Designing a minibinder for a bacterial CDGSH zinc finger

How does a small helical protein hold on to a surface that is part oily, part acidic and part bare backbone? Hydrophobic side chains need a close fit, carboxylates are costly to bury without a partner, and backbone hydrogen bonds depend on precise geometry. The target here, a bacterial iron-binding zinc finger of the CDGSH type, presents all of these at once.

The target sequence is: MEEPERPQLSPYQVELEEGKRYAWCRCGRSEKQPFCDGKHAGTGIEPLLFTAERTETALLCGCKDTGDPPYCDGSHLMLF

The starting binder, 87 residues long, is: SRRRQLRRIMRFIRRLMRDFRQGRLSRTVVEEGAREVEREITGPILRRILVEHAMLLEMLLSAPNPSERNIRRILERVLEMLQQMLQ

All structures here are predictions, and the effect of each mutation is judged from the modelled interface rather than measured.

At the start, the binder's third helix lays Leu56, Met59 and Leu60 against target Leu59. The following loop pairs its backbone with target Thr57, and the fourth helix faces the target's Asp68 to Asp73 stretch. Each mutant is made from the current lead, the best design so far, and compared with it.

What happens with binder Arg48 to Glu and Leu60 to Tyr? The pair is expected to hurt, and the mutant has no reliable placement on the target. Arg48 only grazes target Phe80, whereas Leu60 rests on target Ala58 and Leu59. A large ring may fit poorly there, though the charge reversal could also contribute.

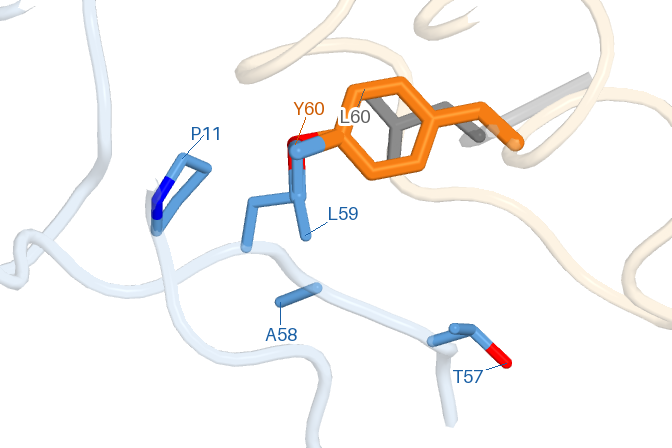
Binder Leu60 to Tyr near target Thr57, Ala58 and Leu59, with the old side chain gray, the new one orange and target residues blue. These views use one predicted model apiece and draw its polar contacts as dashes; the text follows the consensus of the predictions, so the two can differ.

How do Leu56 to Phe, Met59 to Ile, Asn65 to Gln and Arg69 to Ala fare? They bring a large predicted loss, with no dependable model of the complex. In the lead, Leu56 nestles among target Pro11, Leu59, Cys72 and His76, and Met59 touches target Leu59. Asn65 hydrogen-bonds to the backbone of target Thr55, and Arg69 forms a salt bridge with target Asp68. Too much changes to single out a cause.

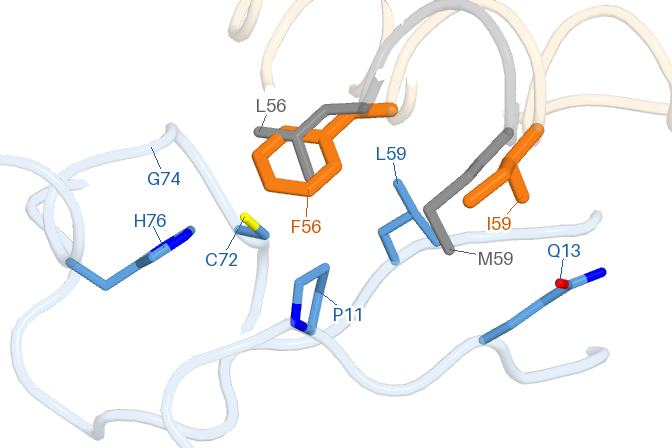
Binder Leu56 to Phe and Met59 to Ile near target Pro11, Leu59, Cys72 and His76.

What about Ala63 to Asp with Arg73 to Tyr? Essentially no change is predicted. Asp63 gains a hydrogen bond to target Thr57 but sits near the like charge of target Glu15. Tyr73 gives up arginine's salt bridge to target Asp68 and lies against Asp68 and Tyr71, while binder Arg69 switches from Asp68 to target Glu53. These trades may cancel, and the lead stays.

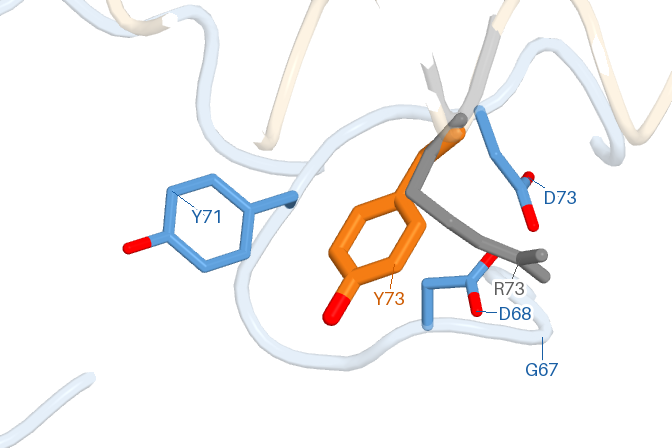
Binder Arg73 to Tyr beside target Asp68 and Tyr71.

Where do Leu56 to Phe, Ala63 to Thr, Arg69 to Lys and Ile74 to Tyr take the design? They are expected to hurt badly, leaving the binding mode uncertain. Ala63 and Ile74 originally touch target Thr57 and Asp73, and both become bulkier. Phe56 has now appeared in two large losses, hinting that its rigid ring suits the pocket poorly, although both mutants also alter Arg69.

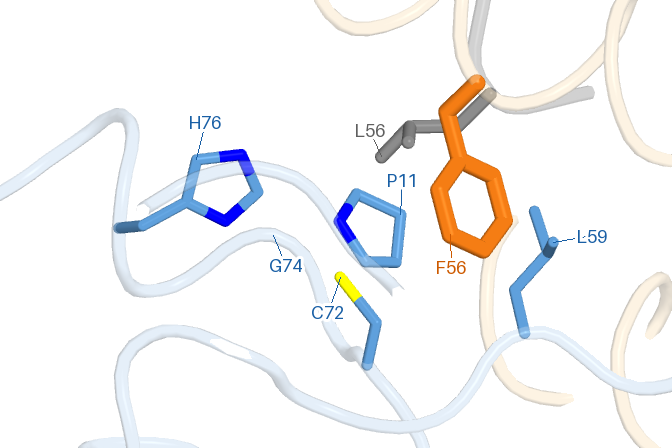
Binder Leu56 to Phe among target Pro11, Leu59, Cys72 and His76.

What comes of Asn70 to His and Arg77 to Asn? The predicted loss is large, and no convincing complex emerges. Asn70 hydrogen-bonds to the backbone of target Leu59 and Cys72, an arrangement that histidine may be unable to copy. The mutant also shortens the side chain at 77, which leans on target Asp73.

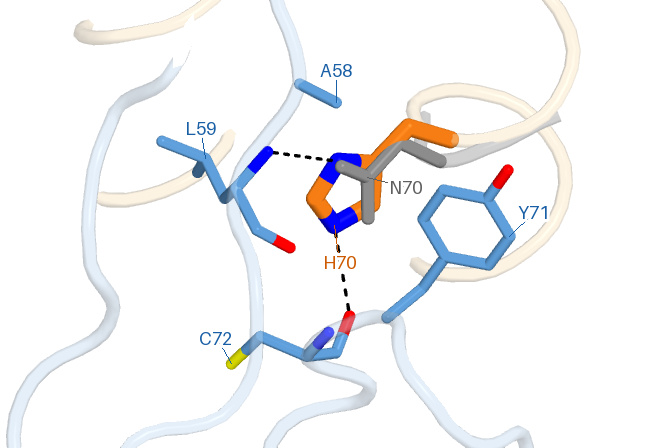
Binder Asn70 to His near target Leu59, Tyr71 and Cys72.

How does the binder respond to Glu52 to Lys, Glu68 to Leu, Asn70 to Arg and Ile74 to Tyr? This set is expected to hurt severely, and its position on the target is unresolved. Glu52 originally touches target Leu77, while Glu68 is peripheral. Losing the compact amide at 70 is again a plausible cause, but Tyr74 also recurs from an earlier loss.

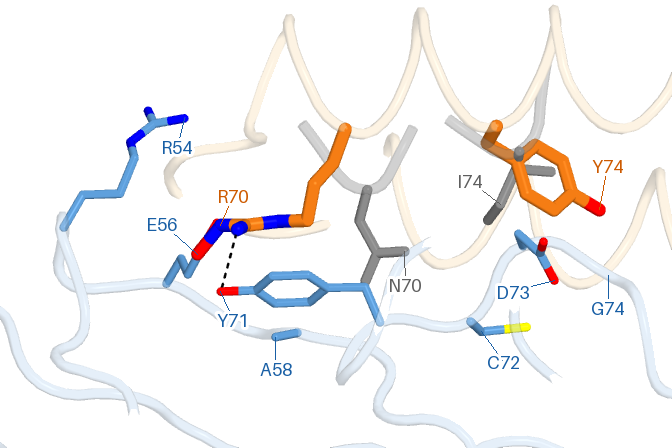
Binder Asn70 to Arg and Ile74 to Tyr near target Tyr71, Cys72 and Asp73.

What if Arg48 to Gln accompanies Arg73 to Tyr? The prediction is about level, so the lead stays. Gln48 has no consistent contact, but arginine had little to lose. Tyr73 again lies on target Asp68 and Tyr71. Binder Arg69 and position 73 both lose their salt bridges to Asp68 while binder Arg77 picks one up, which may compensate.

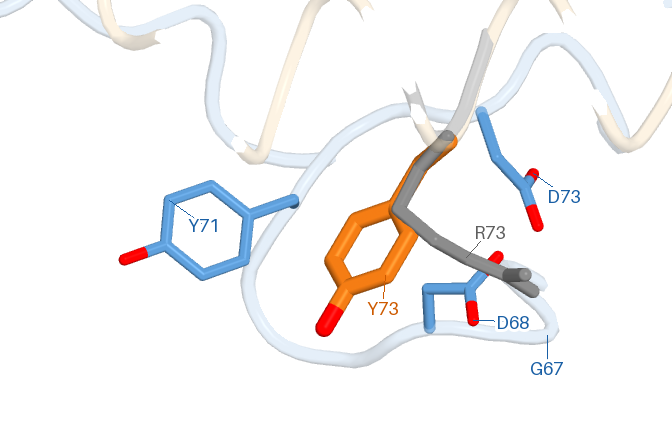
Binder Arg73 to Tyr near target Gly67, Asp68, Tyr71 and Asp73.

What is the effect of Leu60 to Ala with Ser67 to Asp? It is a large predicted loss, without a trustworthy bound structure. Alanine removes most of the side chain covering target Ala58 and Leu59. Ser67 hydrogen-bonds to target Glu56, so aspartate would put one negative charge beside another. Either could be enough.

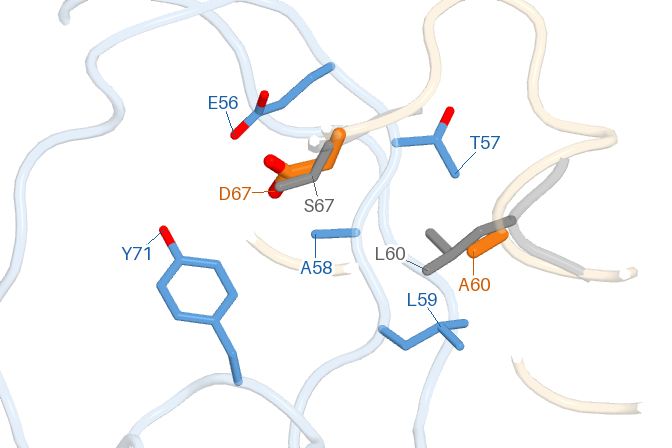
Binder Ser67 to Asp and Leu60 to Ala, overlaid on the earlier design's pose, near target Glu56, Ala58 and Leu59.

And Ser67 to Tyr with Glu68 to Asp? These are expected to hurt a great deal, and the mutant finds no clear seat. Binder Glu68 only skims target Glu56, and its replacement keeps the charge. Suspicion falls more on position 67, where the little serine tucks against target Glu56 and Ala58 while its backbone pairs with Thr57.

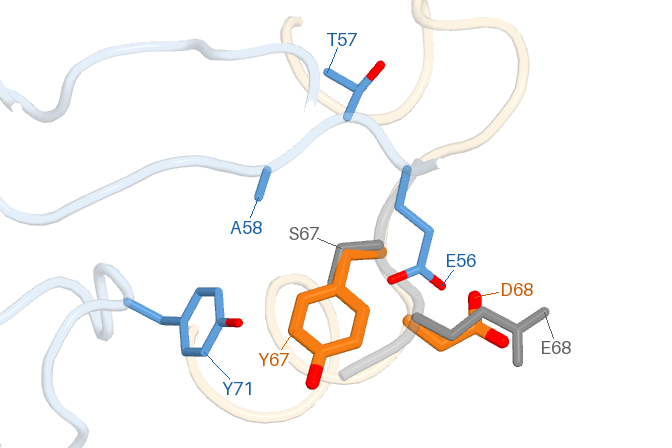
Binder Ser67 to Tyr and Glu68 to Asp near target Glu56, Thr57 and Ala58.

How does Leu60 to Met do alongside Arg73 to Tyr? A loss is predicted, with the docking left in doubt. Since Tyr73 has appeared in two neutral mutants, Met60 is the likelier cause. Taken with the tyrosine and alanine results, this suggests that target Ala58 and Leu59 favor leucine's particular branched shape.

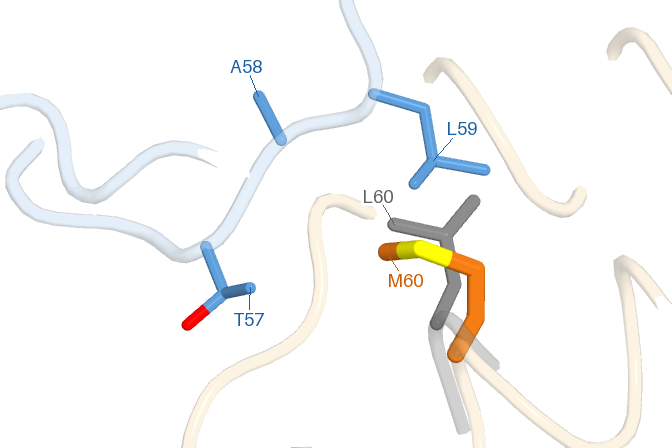
Binder Leu60 to Met beside target Thr57, Ala58 and Leu59.

What follows from Leu56 to Met, Met59 to Tyr, Asn65 to Lys and Arg77 to His? The result is a large predicted gain, and all four pass into the new lead. Met56 keeps target Pro11, Leu59 and His76 but leaves Cys72. Tyr59 spreads beyond target Leu59 to Gln13 and Thr57. Lys65 drops the bond to target Thr55 while preserving the backbone pairing with Thr57.

Where Arg77 simply leaned on target Asp73, His77 hydrogen-bonds to both its side chain and its backbone, and also touches Ser75. The broader cover from Tyr59 and these new bonds are attractive explanations, but no mutation is tested alone.

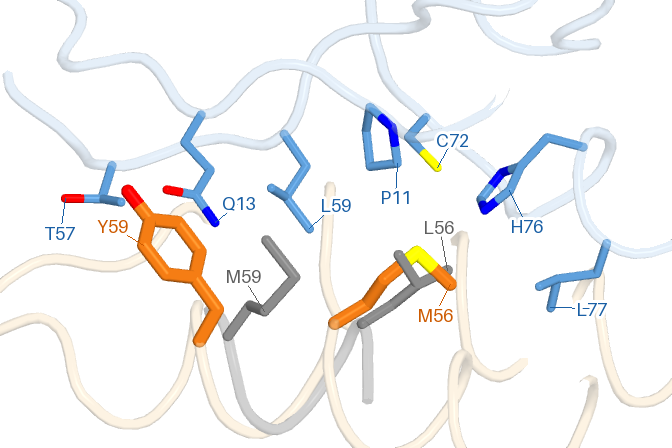
Binder Leu56 to Met and Met59 to Tyr against target Pro11, Gln13, Thr57, Leu59 and His76.

What do Val78 to Thr and Met81 to Ile bring? They are expected to help, and both are carried forward. Thr78 settles against target Leu77, which valine only brushed. Ile81 retains target Met78 and lets go of Ser75. Elsewhere, binder Ile49 reaches target Phe80 and binder Glu52 hydrogen-bonds to target His76, although Arg48 loses backbone bonds it made in the previous lead. The benefit may come from this wider resettling.

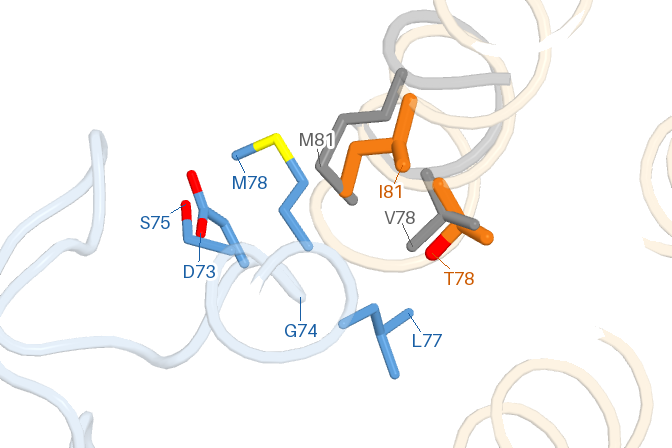
Binder Met81 to Ile and Val78 to Thr near target Ser75, Leu77 and Met78.

How do Met56 to Glu and Lys65 to Arg compare? They give a steep predicted loss. Arg65 keeps the backbone bond to target Thr57, and Glu56 still touches target Pro11 and Leu59 while hydrogen-bonding to His76. That bond probably cannot repay the cost of burying a carboxylate among hydrophobic neighbors.

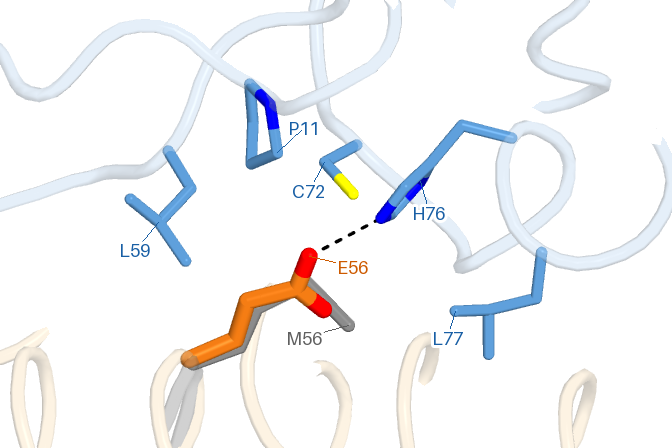
Binder Met56 to Glu among target Pro11, Leu59 and His76.

What about Met56 to Gln, Leu60 to Gly, Lys65 to Tyr and Ile81 to Thr? The combination is expected to hurt greatly, and no well-defined complex is modelled. It weakens the hydrophobic cover of target Leu59 from both 56 and 60, and makes the partner of target Met78 more polar. That fits the earlier pattern, though the individual costs cannot be separated.

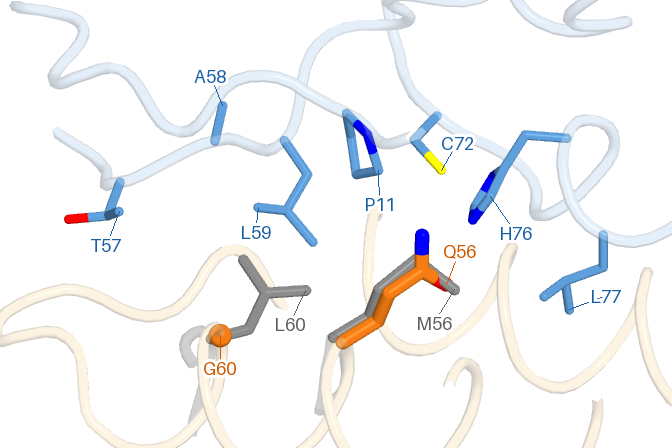
Binder Met56 to Gln and Leu60 to Gly near target Pro11, Ala58, Leu59 and His76.

Where do Pro66 to Arg and His77 to Tyr leave things? The outcome is a large predicted loss. Tyr77 lies along target Asp73, Gly74 and Ser75 but lacks histidine's hydrogen bonds to Asp73, suggesting that those bonds matter. Position 66 hardly meets the target either way, yet removing proline could loosen the binder's loop.

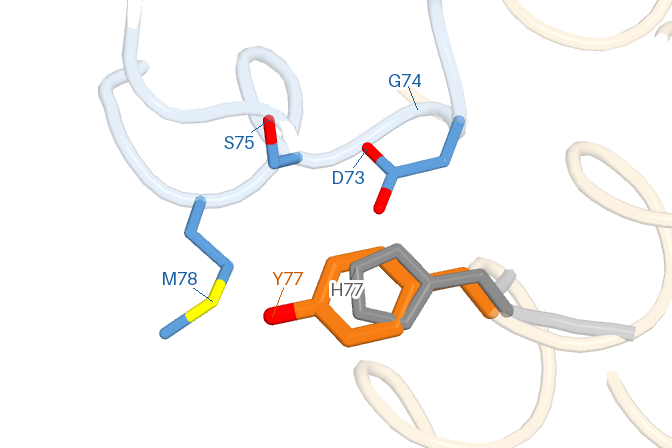
Binder His77 to Tyr beside target Asp73, Gly74 and Ser75.

What happens with Ile45 to Arg and Arg48 to Gly? The pair is expected to help and joins the lead. Ile45 has no lasting contact in the previous lead, whereas Arg45 lies against target Phe80 and hydrogen-bonds to its backbone. Gly48 nearly abandons Phe80, so one arginine appears to take over from the other. Binder Glu52 also gains a hydrogen bond to target Ser10, and Arg73 moves its salt bridge from target Asp73 to Asp68.

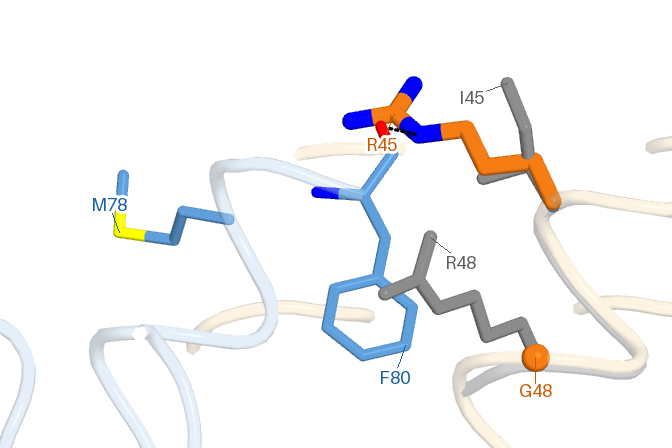
Binder Ile45 to Arg and Arg48 to Gly near target Met78 and Phe80.

And what of Arg45 to Asp with Arg73 to Leu? A heavy loss is predicted. Asp45 falls away from target Phe80, as does binder Ile49. Leu73 touches target Asp68, Tyr71 and Asp73 but cannot form a salt bridge, and His77 loses its bond to the Asp73 backbone. Tyrosine was tolerated at 73 earlier, so losing that charge may not be the main problem, though the two mutations remain entangled.

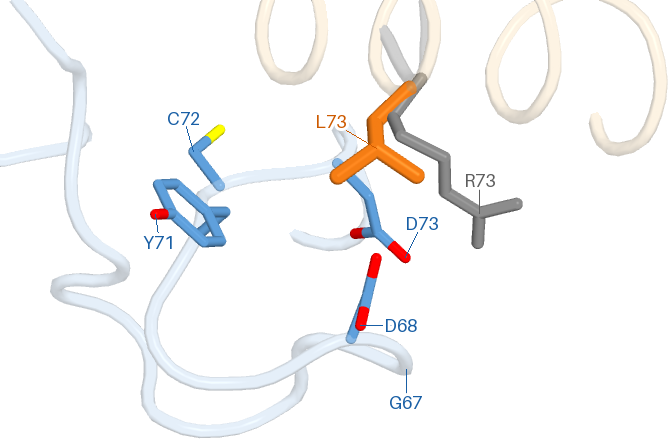
Binder Arg73 to Leu near target Asp68, Tyr71 and Asp73.

The best design overall is the lead carrying Ile45 to Arg, Arg48 to Gly, Leu56 to Met, Met59 to Tyr, Asn65 to Lys, Arg77 to His, Val78 to Thr and Met81 to Ile. It shows a large predicted gain over the start and a confidently modelled interface.

Its sequence is: SRRRQLRRIMRFIRRLMRDFRQGRLSRTVVEEGAREVEREITGPRLRGILVEHAMMLEYLLSAPKPSERNIRRILEHTLEILQQMLQ

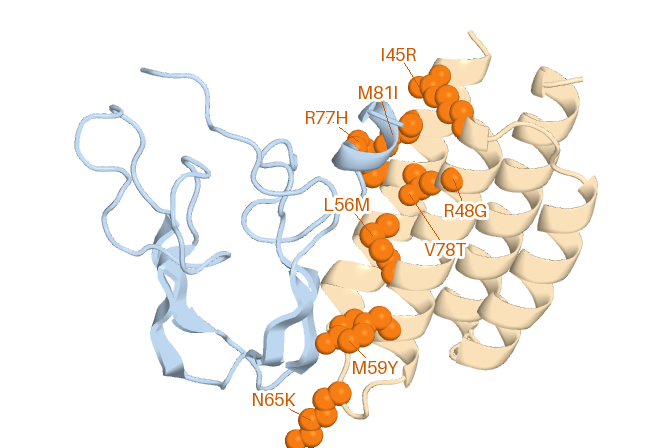
The final complex, with the target pale blue, the binder pale orange and side chains that differ from the start as orange spheres.

For this target, the predictions favor a closely fitted, largely hydrophobic cover over its Leu59: methionine at binder position 56, tyrosine at 59 and leucine at 60. Around that center they favor well-placed polar groups. Binder Asn70 bonds to the backbone of target Leu59 and Cys72, His77 engages target Asp73, and the loop backbone at 65 and 67 pairs with target Thr57, with a small serine at 67. Toward the target's C-terminus, binder Arg45 and Ile49 hold Phe80, Glu52 bonds to His76 and Ser10, and Thr78 and Ile81 meet Leu77 and Met78. Binder arginines at 69 and 73 complement target Asp68, although 73 can accept tyrosine.

The predictions argue against phenylalanine or a polar residue at binder position 56, any of the tested replacements for Leu60, Ser67 or Asn70, tyrosine in place of His77, and an acid at 45. Because these mutations came in groups, the warnings are firmest where different mutants point the same way.